Engineer: The target is a putative Se/S carrier protein-like domain-containing protein from Tissierellia, possibly just one domain of it: MENFYCVVTFHVTQHALIFEKFMNNKGIPVKLMPVPRQVSSSCGTAAKVPCELEYNIKKWCIDENIPIDDFHKVENKKGNNWFSKYINK

The starting binder is a nanobody: EVQLVESGGGLVQAGGSLRLSCAASGRTDSIVIMGWFRQAPGKERTFVARIYWKTGVPYYADSVKGRFTISRDNAKNTVYLQMNSLKPEDTAIYYCAALVDIDYDEDYDYWGQGTQVTVSS

Structure prediction before any mutation:
């Protein structure tokens, strides 16, 4: 199993709140979290997102003018794969 | 609060097709993801496919990609698994599952009873 999770980073905290609301309205589970130390960002808040939806999230954000900084895959050292717990068990 | 009822399992020859259905009832407006898992004799339950309910975006395990298709019918609160080009390795009990109200403090899983799929050579 791949041992990573995915986050979206933002330029400012307000953008993270906008993104969270946008994803919730689409029925996509996301969680705001502190930016992982492996990721450099001008904002201390990131959003944990389903990795399998990278293409969809980027496209939706472009199409609806939802401001994001970047999309990152982050190495997961201790089973921090949120969807694996809920979906695979 | 969500009840899941599977149907469509059975015995089929290799190369054949089956279509599984899973009807959801109860508080279905809280469903975020519906999906299919399977458990072969003596093995752990494994992921097959899921669909993000509101958007209809599907995702598949590599072992079934290109052969199985997950879909939904919003009017019937039903998810389907079309299984084509079936192999003996697909023999398993197939379970429908629903993920509702993602709360990192609680584990919300609803499961159906399972339906047997047997693929003979």

How does it sit?

Analyst: Every structure and binding effect here is a computer prediction, not a measurement. Numbering runs sequentially along each chain.

In CDR2, binder R50 forms a salt bridge with target E52. Binder Y52 hydrogen-bonds to that glutamate and rests against target I28, P29, P50 and L53, while binder Y59 also touches E52. Binder K54, T55 and V57 meet the target's helices around N25, K26, N56 and W60. CDR3 reaches target P29, K31, W82, K85 and Y86, while binder I33 and F47 touch target F83 and I87, respectively.

Engineer: The starting design is our reference. What does I102N do in CDR3?

Analyst: It ranks about the same, so the reference stays. The isoleucine lies against target P29, which the asparagine only grazes. As the pose shifts, binder I33 picks up P29 and binder Y104 leaves target K31. The gain may offset the losses.

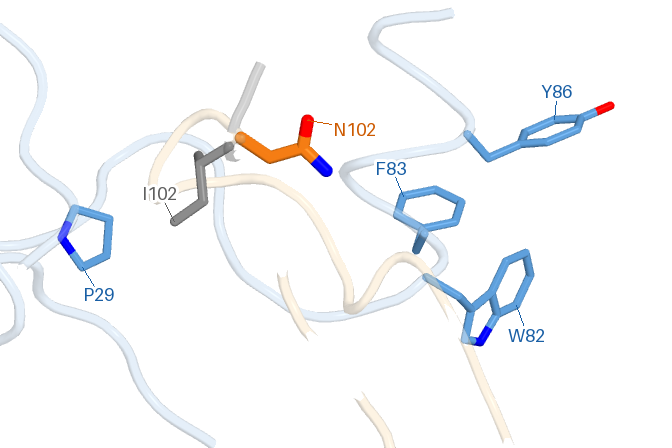
Binder I102N near target P29, W82, F83 and Y86, with the old side chain gray, the new one orange and target residues blue. Each close-up shows one of several predicted models, with close polar atoms joined by dashes; the text counts only contacts that most of the models share.

Engineer: What about V57Y in CDR2?

Analyst: The calculation strongly disfavors it. The valine nestles against target L53, N56 and W60, whereas the tyrosine variant cannot be placed reliably. A large ring probably overfills a spot suited to a compact hydrophobic side chain.

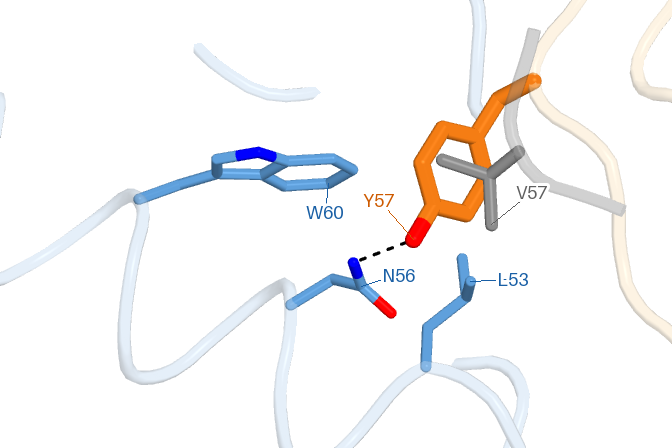
Binder V57Y with target L53, N56 and W60.

Engineer: And Y108H, in CDR3?

Analyst: It ranks far lower, with no dependable pose. The tyrosine only brushes target Y86, so its contacts don't explain the drop. It may help support the binder's own loop.

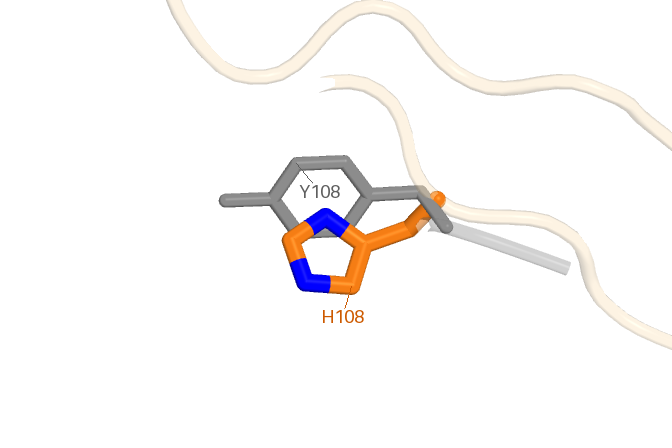
Binder Y108H laid onto the earlier design's pose, with no target residue near enough to draw.

Engineer: The next round combines I33V in CDR1, T55V in CDR2 and I102N in CDR3. How does that fare?

Analyst: It is predicted to bind better, and becomes the reference. Binder residue 33 gives up target F83 for a light touch on P29. V55 keeps the threonine's contacts with target K26 and W60, offering them a methyl in place of a hydroxyl. N102 trades target P29 for a hydrogen bond to N24, and binder Y104 loses target K31. I102N alone was neutral and the other two are not isolated, so no single substitution gets the credit.

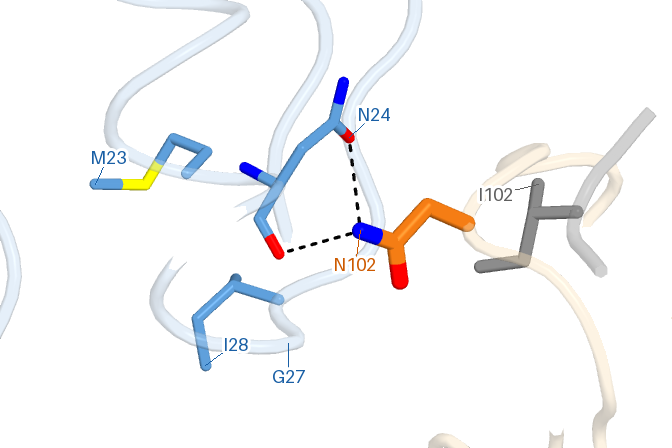
Binder I102N near target M23, N24, G27 and I28, with the old binder laid onto the new pose.

Engineer: What happens with R50E in CDR2?

Analyst: Computed binding falls sharply. The arginine pairs with target E52, while the glutamate puts a negative charge beside it. A new salt bridge to target K85 and a contact between binder Y104 and target W82 don't compensate. Turning attraction into repulsion is the likely cause.

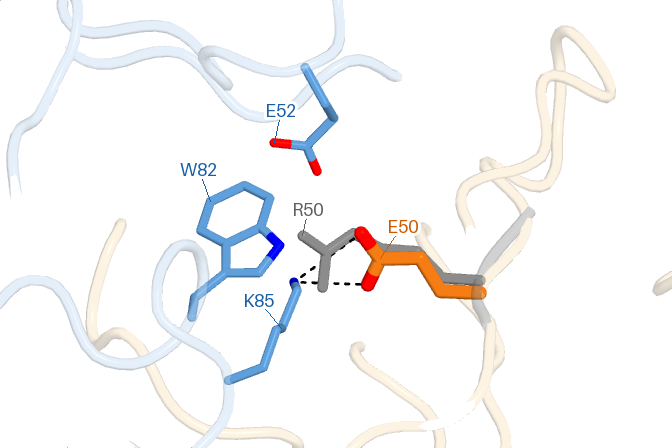
Binder R50E with target E52, W82 and K85.

Engineer: How about D105I in CDR3?

Analyst: The ranking is essentially unchanged, and we keep the reference. Neither side chain makes lasting contact with the target in this pose, which may be why exchanging a charge for a hydrophobic group matters so little.

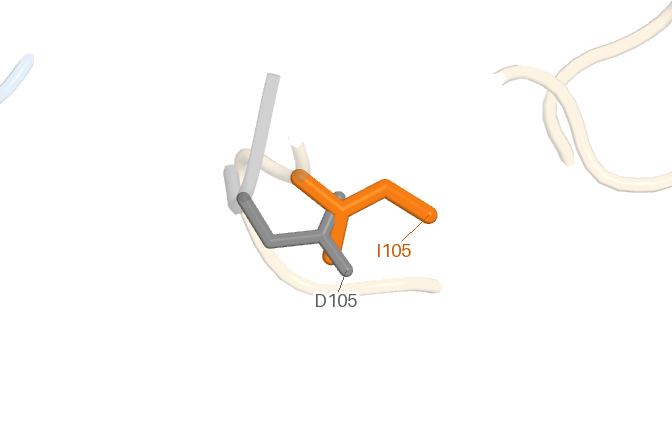
Binder D105I, with no target residue within drawing range.

Engineer: And its neighbor, with Y104P?

Analyst: The calculation favors it, making this the new reference. In the outgoing reference, the tyrosine covers target P29, V30, K48, V49 and P50. The proline keeps P29, V30 and K48 and adds K31. The pose shifts, binder D103 and D105 both form salt bridges with target K31, and D105 also meets K48. Proline restricts the backbone, and plausibly sets the loop so that its acids face these strand lysines.

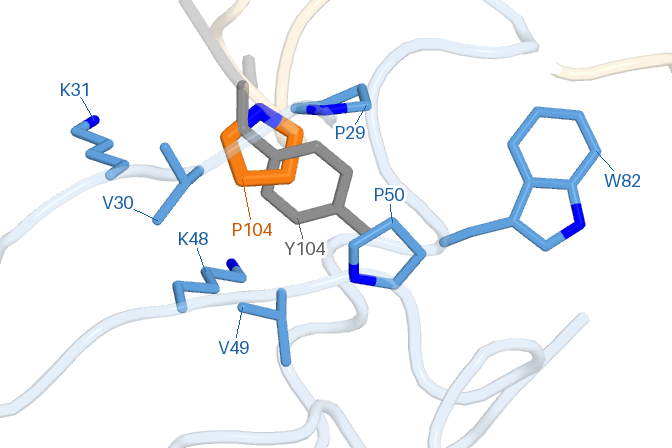
Binder Y104P among target P29, V30, K31, K48, V49, P50 and W82.

Engineer: What does K54R do in CDR2?

Analyst: Computed binding holds level, so it isn't carried forward. Both side chains are long and positive, and both residues hydrogen-bond to the backbone of target N25 and touch K26. The pose shifts and the arginine lacks the lysine's close fit against N25 and G27, apparently at little cost.

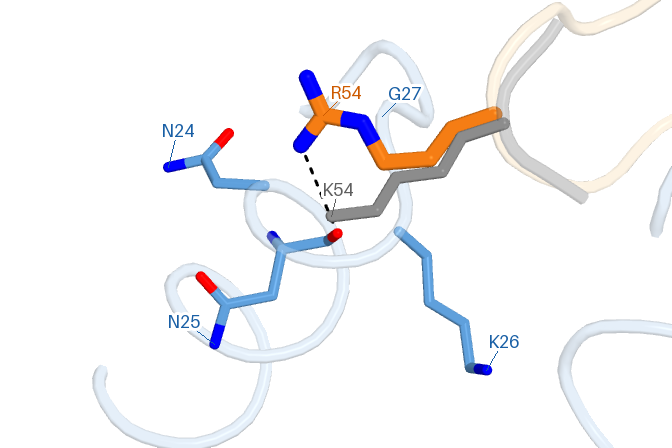
Binder K54R beside target N24, N25, K26 and G27.

Engineer: Back in CDR3, what about D103Y?

Analyst: It ranks on a par with the reference, which stays. The salt bridge to target K31 gives way to a ring lying across P29, V30 and K31. In the shifted pose, binder P104 gains target P50, but binder Y52 loses target P29, and binder N102 loses its hydrogen bonds to target N24 and the V30 backbone. Added surface contact seems to balance the lost interactions.

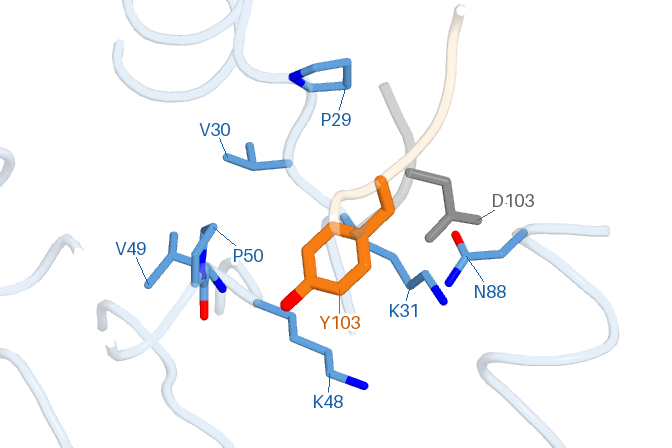
Binder D103Y with target P29, V30, K31 and nearby residues.

Engineer: Now a round with V32D in CDR1, R50H in CDR2 and Y108W in CDR3?

Analyst: That is predicted to bind worse. Binder residue 32 leaves target P29 and just skims G27. H50 hydrogen-bonds to target E52 and Y86, but the salt bridge is gone. W108 leans on target K85 and Y86, where the tyrosine only grazed K89. Binder F47 also gains Y86, while binder K54 loosens against target N25. Losing the charge pair may contribute, though the substitutions can't be separated.

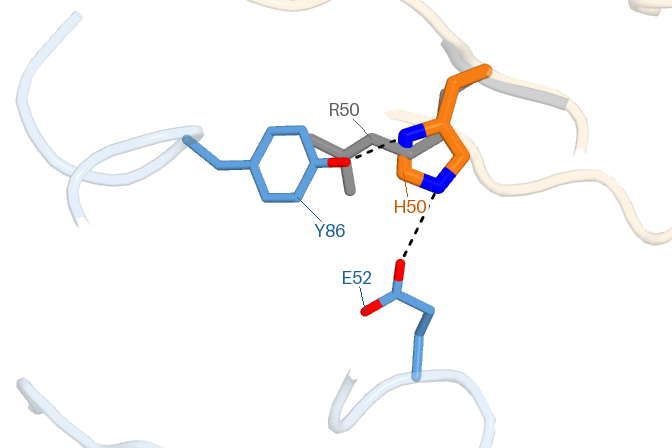
Binder R50H with target E52 and Y86.

Engineer: What if CDR2 takes R50Y, Y52L and Y59F together?

Analyst: The design ranks much lower and adopts a different pose. All three original residues contact target E52, and none of the replacements does. Y50 moves to target K31, F83, I87 and the L32 backbone, binder L52 to target L32, M33 and P34, and F59 to target K31. Removing the charge and hydrogen bond that hold E52 probably unseats the loop, but no one substitution can be blamed.

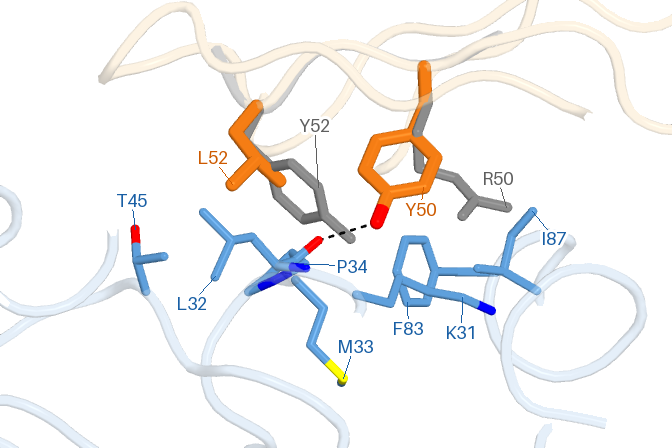
Binder Y52L and R50Y near target K31, L32, M33, P34, F83 and I87, with the old binder laid onto the new pose.

Engineer: How does Y108R fare in CDR3?

Analyst: Computed binding goes down steeply. The tyrosine scarcely reaches target K89, and the arginine has no persistent partner. Yet the pose shifts, taking binder Y52 off target I28 and P29 and breaking the bond from binder N102 to target N24. Together with the histidine result, this suggests an indirect role for the tyrosine in positioning the loops.

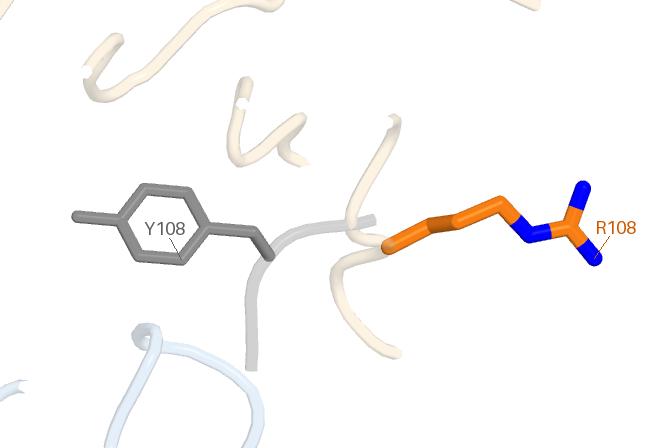
Binder Y108R, with the old binder laid onto the new pose and no target residue close enough to draw.

Engineer: What about V32K in CDR1?

Analyst: It ranks higher and takes over as the reference. The lysine keeps the valine's contact with target P29 and extends to G27. With the shift in pose, binder V33 settles against P29, and binder D103 moves snugly against target K31 and adds a salt bridge to K48. Binder N102 loses target N24, and binder P104 loses V30 and K31. The lysine makes no salt bridge itself, so its reach and the resettling of the loops are the likelier explanation.

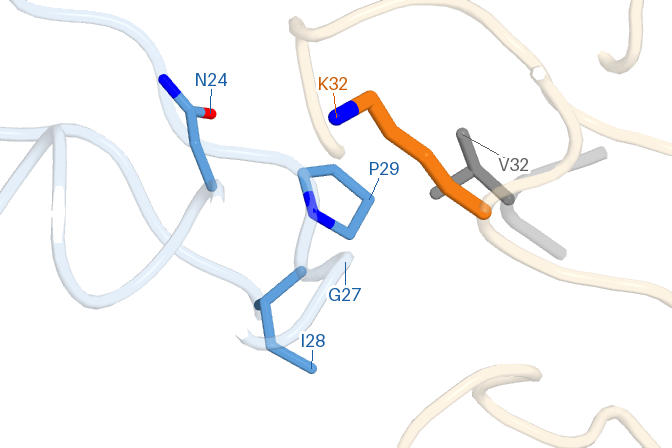
Binder V32K with target N24, G27, I28 and P29.

Engineer: And Y52W in CDR2, combined with L99P and D105P in CDR3?

Analyst: The calculation heavily disfavors that set. The tryptophan retains the tyrosine's contacts, including the hydrogen bond to target E52. Binder residue 99 loses its faint touch on target P29, and residue 105 its salt bridge to target K48. The pose shifts, and although binder K54 gains target G27 and binder V57 gains W60, binder K32, V33 and N102 each lose a contact along the target's G27 to V30 loop. The added prolines may distort CDR3, but none of these substitutions is tested alone.

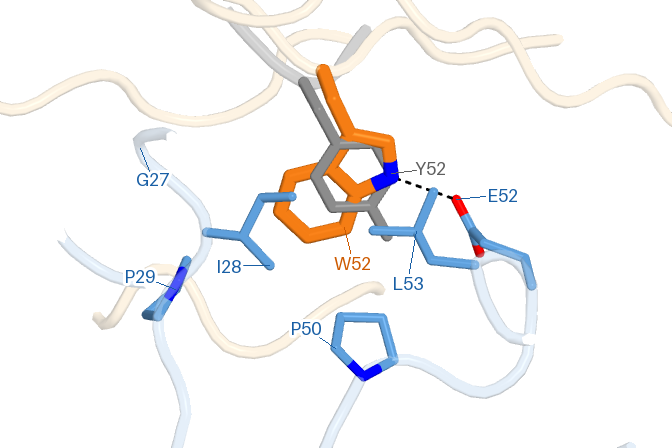
Binder Y52W with target G27, I28, P29, P50, E52 and L53.

Engineer: What comes of K54R in CDR2 with N102L and D107G in CDR3?

Analyst: Predicted binding is weaker. R54 keeps the hydrogen bond to the target N25 backbone, but L102 loses the backbone pairing with target V30. Binder residue 107 swaps a glancing contact with target S84 for one with Y86. In the shifted pose, binder P104 gains target W82, binder K32 leaves P29, and binder D103 loses its K48 salt bridge and close fit against K31. K54R was neutral on an earlier reference, which points tentatively to the CDR3 pair.

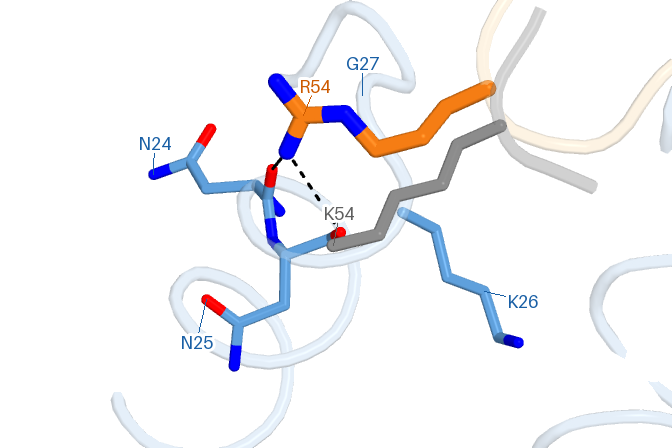
Binder K54R next to target N24, N25, K26 and G27.

Engineer: How about N102W on its own, in CDR3?

Analyst: It is predicted to bind far worse. In place of the backbone hydrogen bond to target V30, the tryptophan spreads over P29, V30, P50, W82 and F83. The pose shifts, bringing binder F37 and D107 to target Y86 and binder R50 to F83, while binder K32 and V33 come off the target's P29 loop. The bulky ring appears to gain its contacts at the expense of CDR1.

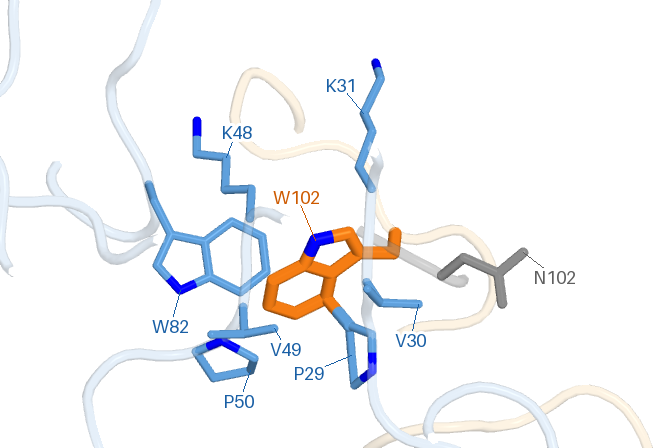
Binder N102W among target P29, V30, P50, W82 and neighboring residues.

Engineer: And R50N in CDR2 with D103F and D107V in CDR3?

Analyst: That ranks far lower, and no trustworthy pose emerges. The substitutions remove the charges that pair binder R50 with target E52 and binder D103 with target K31 and K48, along with the aspartate that brushes target S84. Losing charge pairing in both loops is a plausible cause, though the individual effects are unknown.

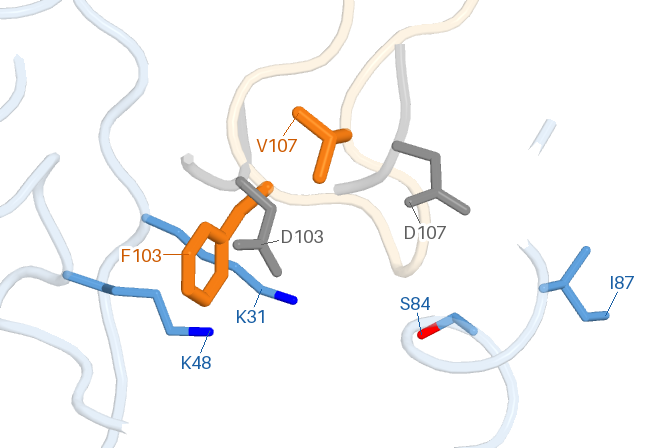
Binder D103F and D107V near target K31, K48, S84 and I87, with the variant laid onto the earlier design's pose.

Engineer: Which design is best overall?

Analyst: The one carrying V32K, I33V, T55V, I102N and Y104P. It ranks far above the start, and its interface is predicted with confidence.

Its sequence is: EVQLVESGGGLVQAGGSLRLSCAASGRTDSIKVMGWFRQAPGKERTFVARIYWKVGVPYYADSVKGRFTISRDNAKNTVYLQMNSLKPEDTAIYYCAALVDNDPDEDYDYWGQGTQVTVSS

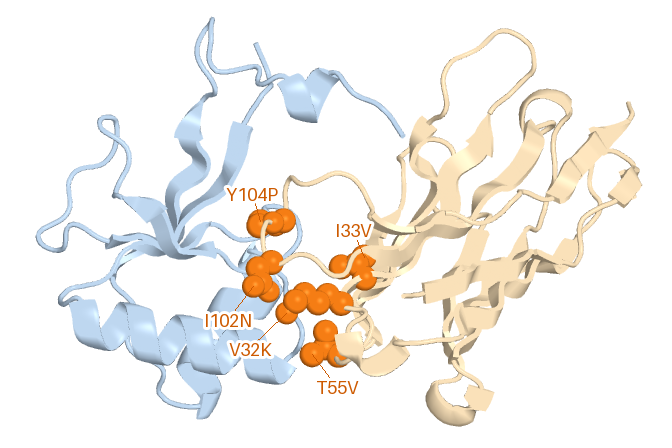
The final complex, with the target pale blue, the binder pale orange and side chains that differ from the start shown as orange spheres.

Engineer: So what does this target want from a binder?

Analyst: The predictions favor a CDR2 built around target E52, with a positive R50, an aromatic hydrogen-bonding Y52 and Y59 alongside. Toward the target's helices, they favor compact valines at binder positions 55 and 57, and accept lysine or arginine at 54.

Along the target's G27 to V30 loop, they favor a long lysine at binder position 32, with V33 beside P29 and a modest residue such as asparagine at 102 pairing with the V30 backbone. Proline at 104 is favored, with flanking aspartates facing target K31 and K48, although D103Y and D105I were each tolerated on earlier references.

The predictions argue against giving up the positive charge at binder position 50, putting large rings at 57 or 102, or replacing Y108, even though it hardly meets the target.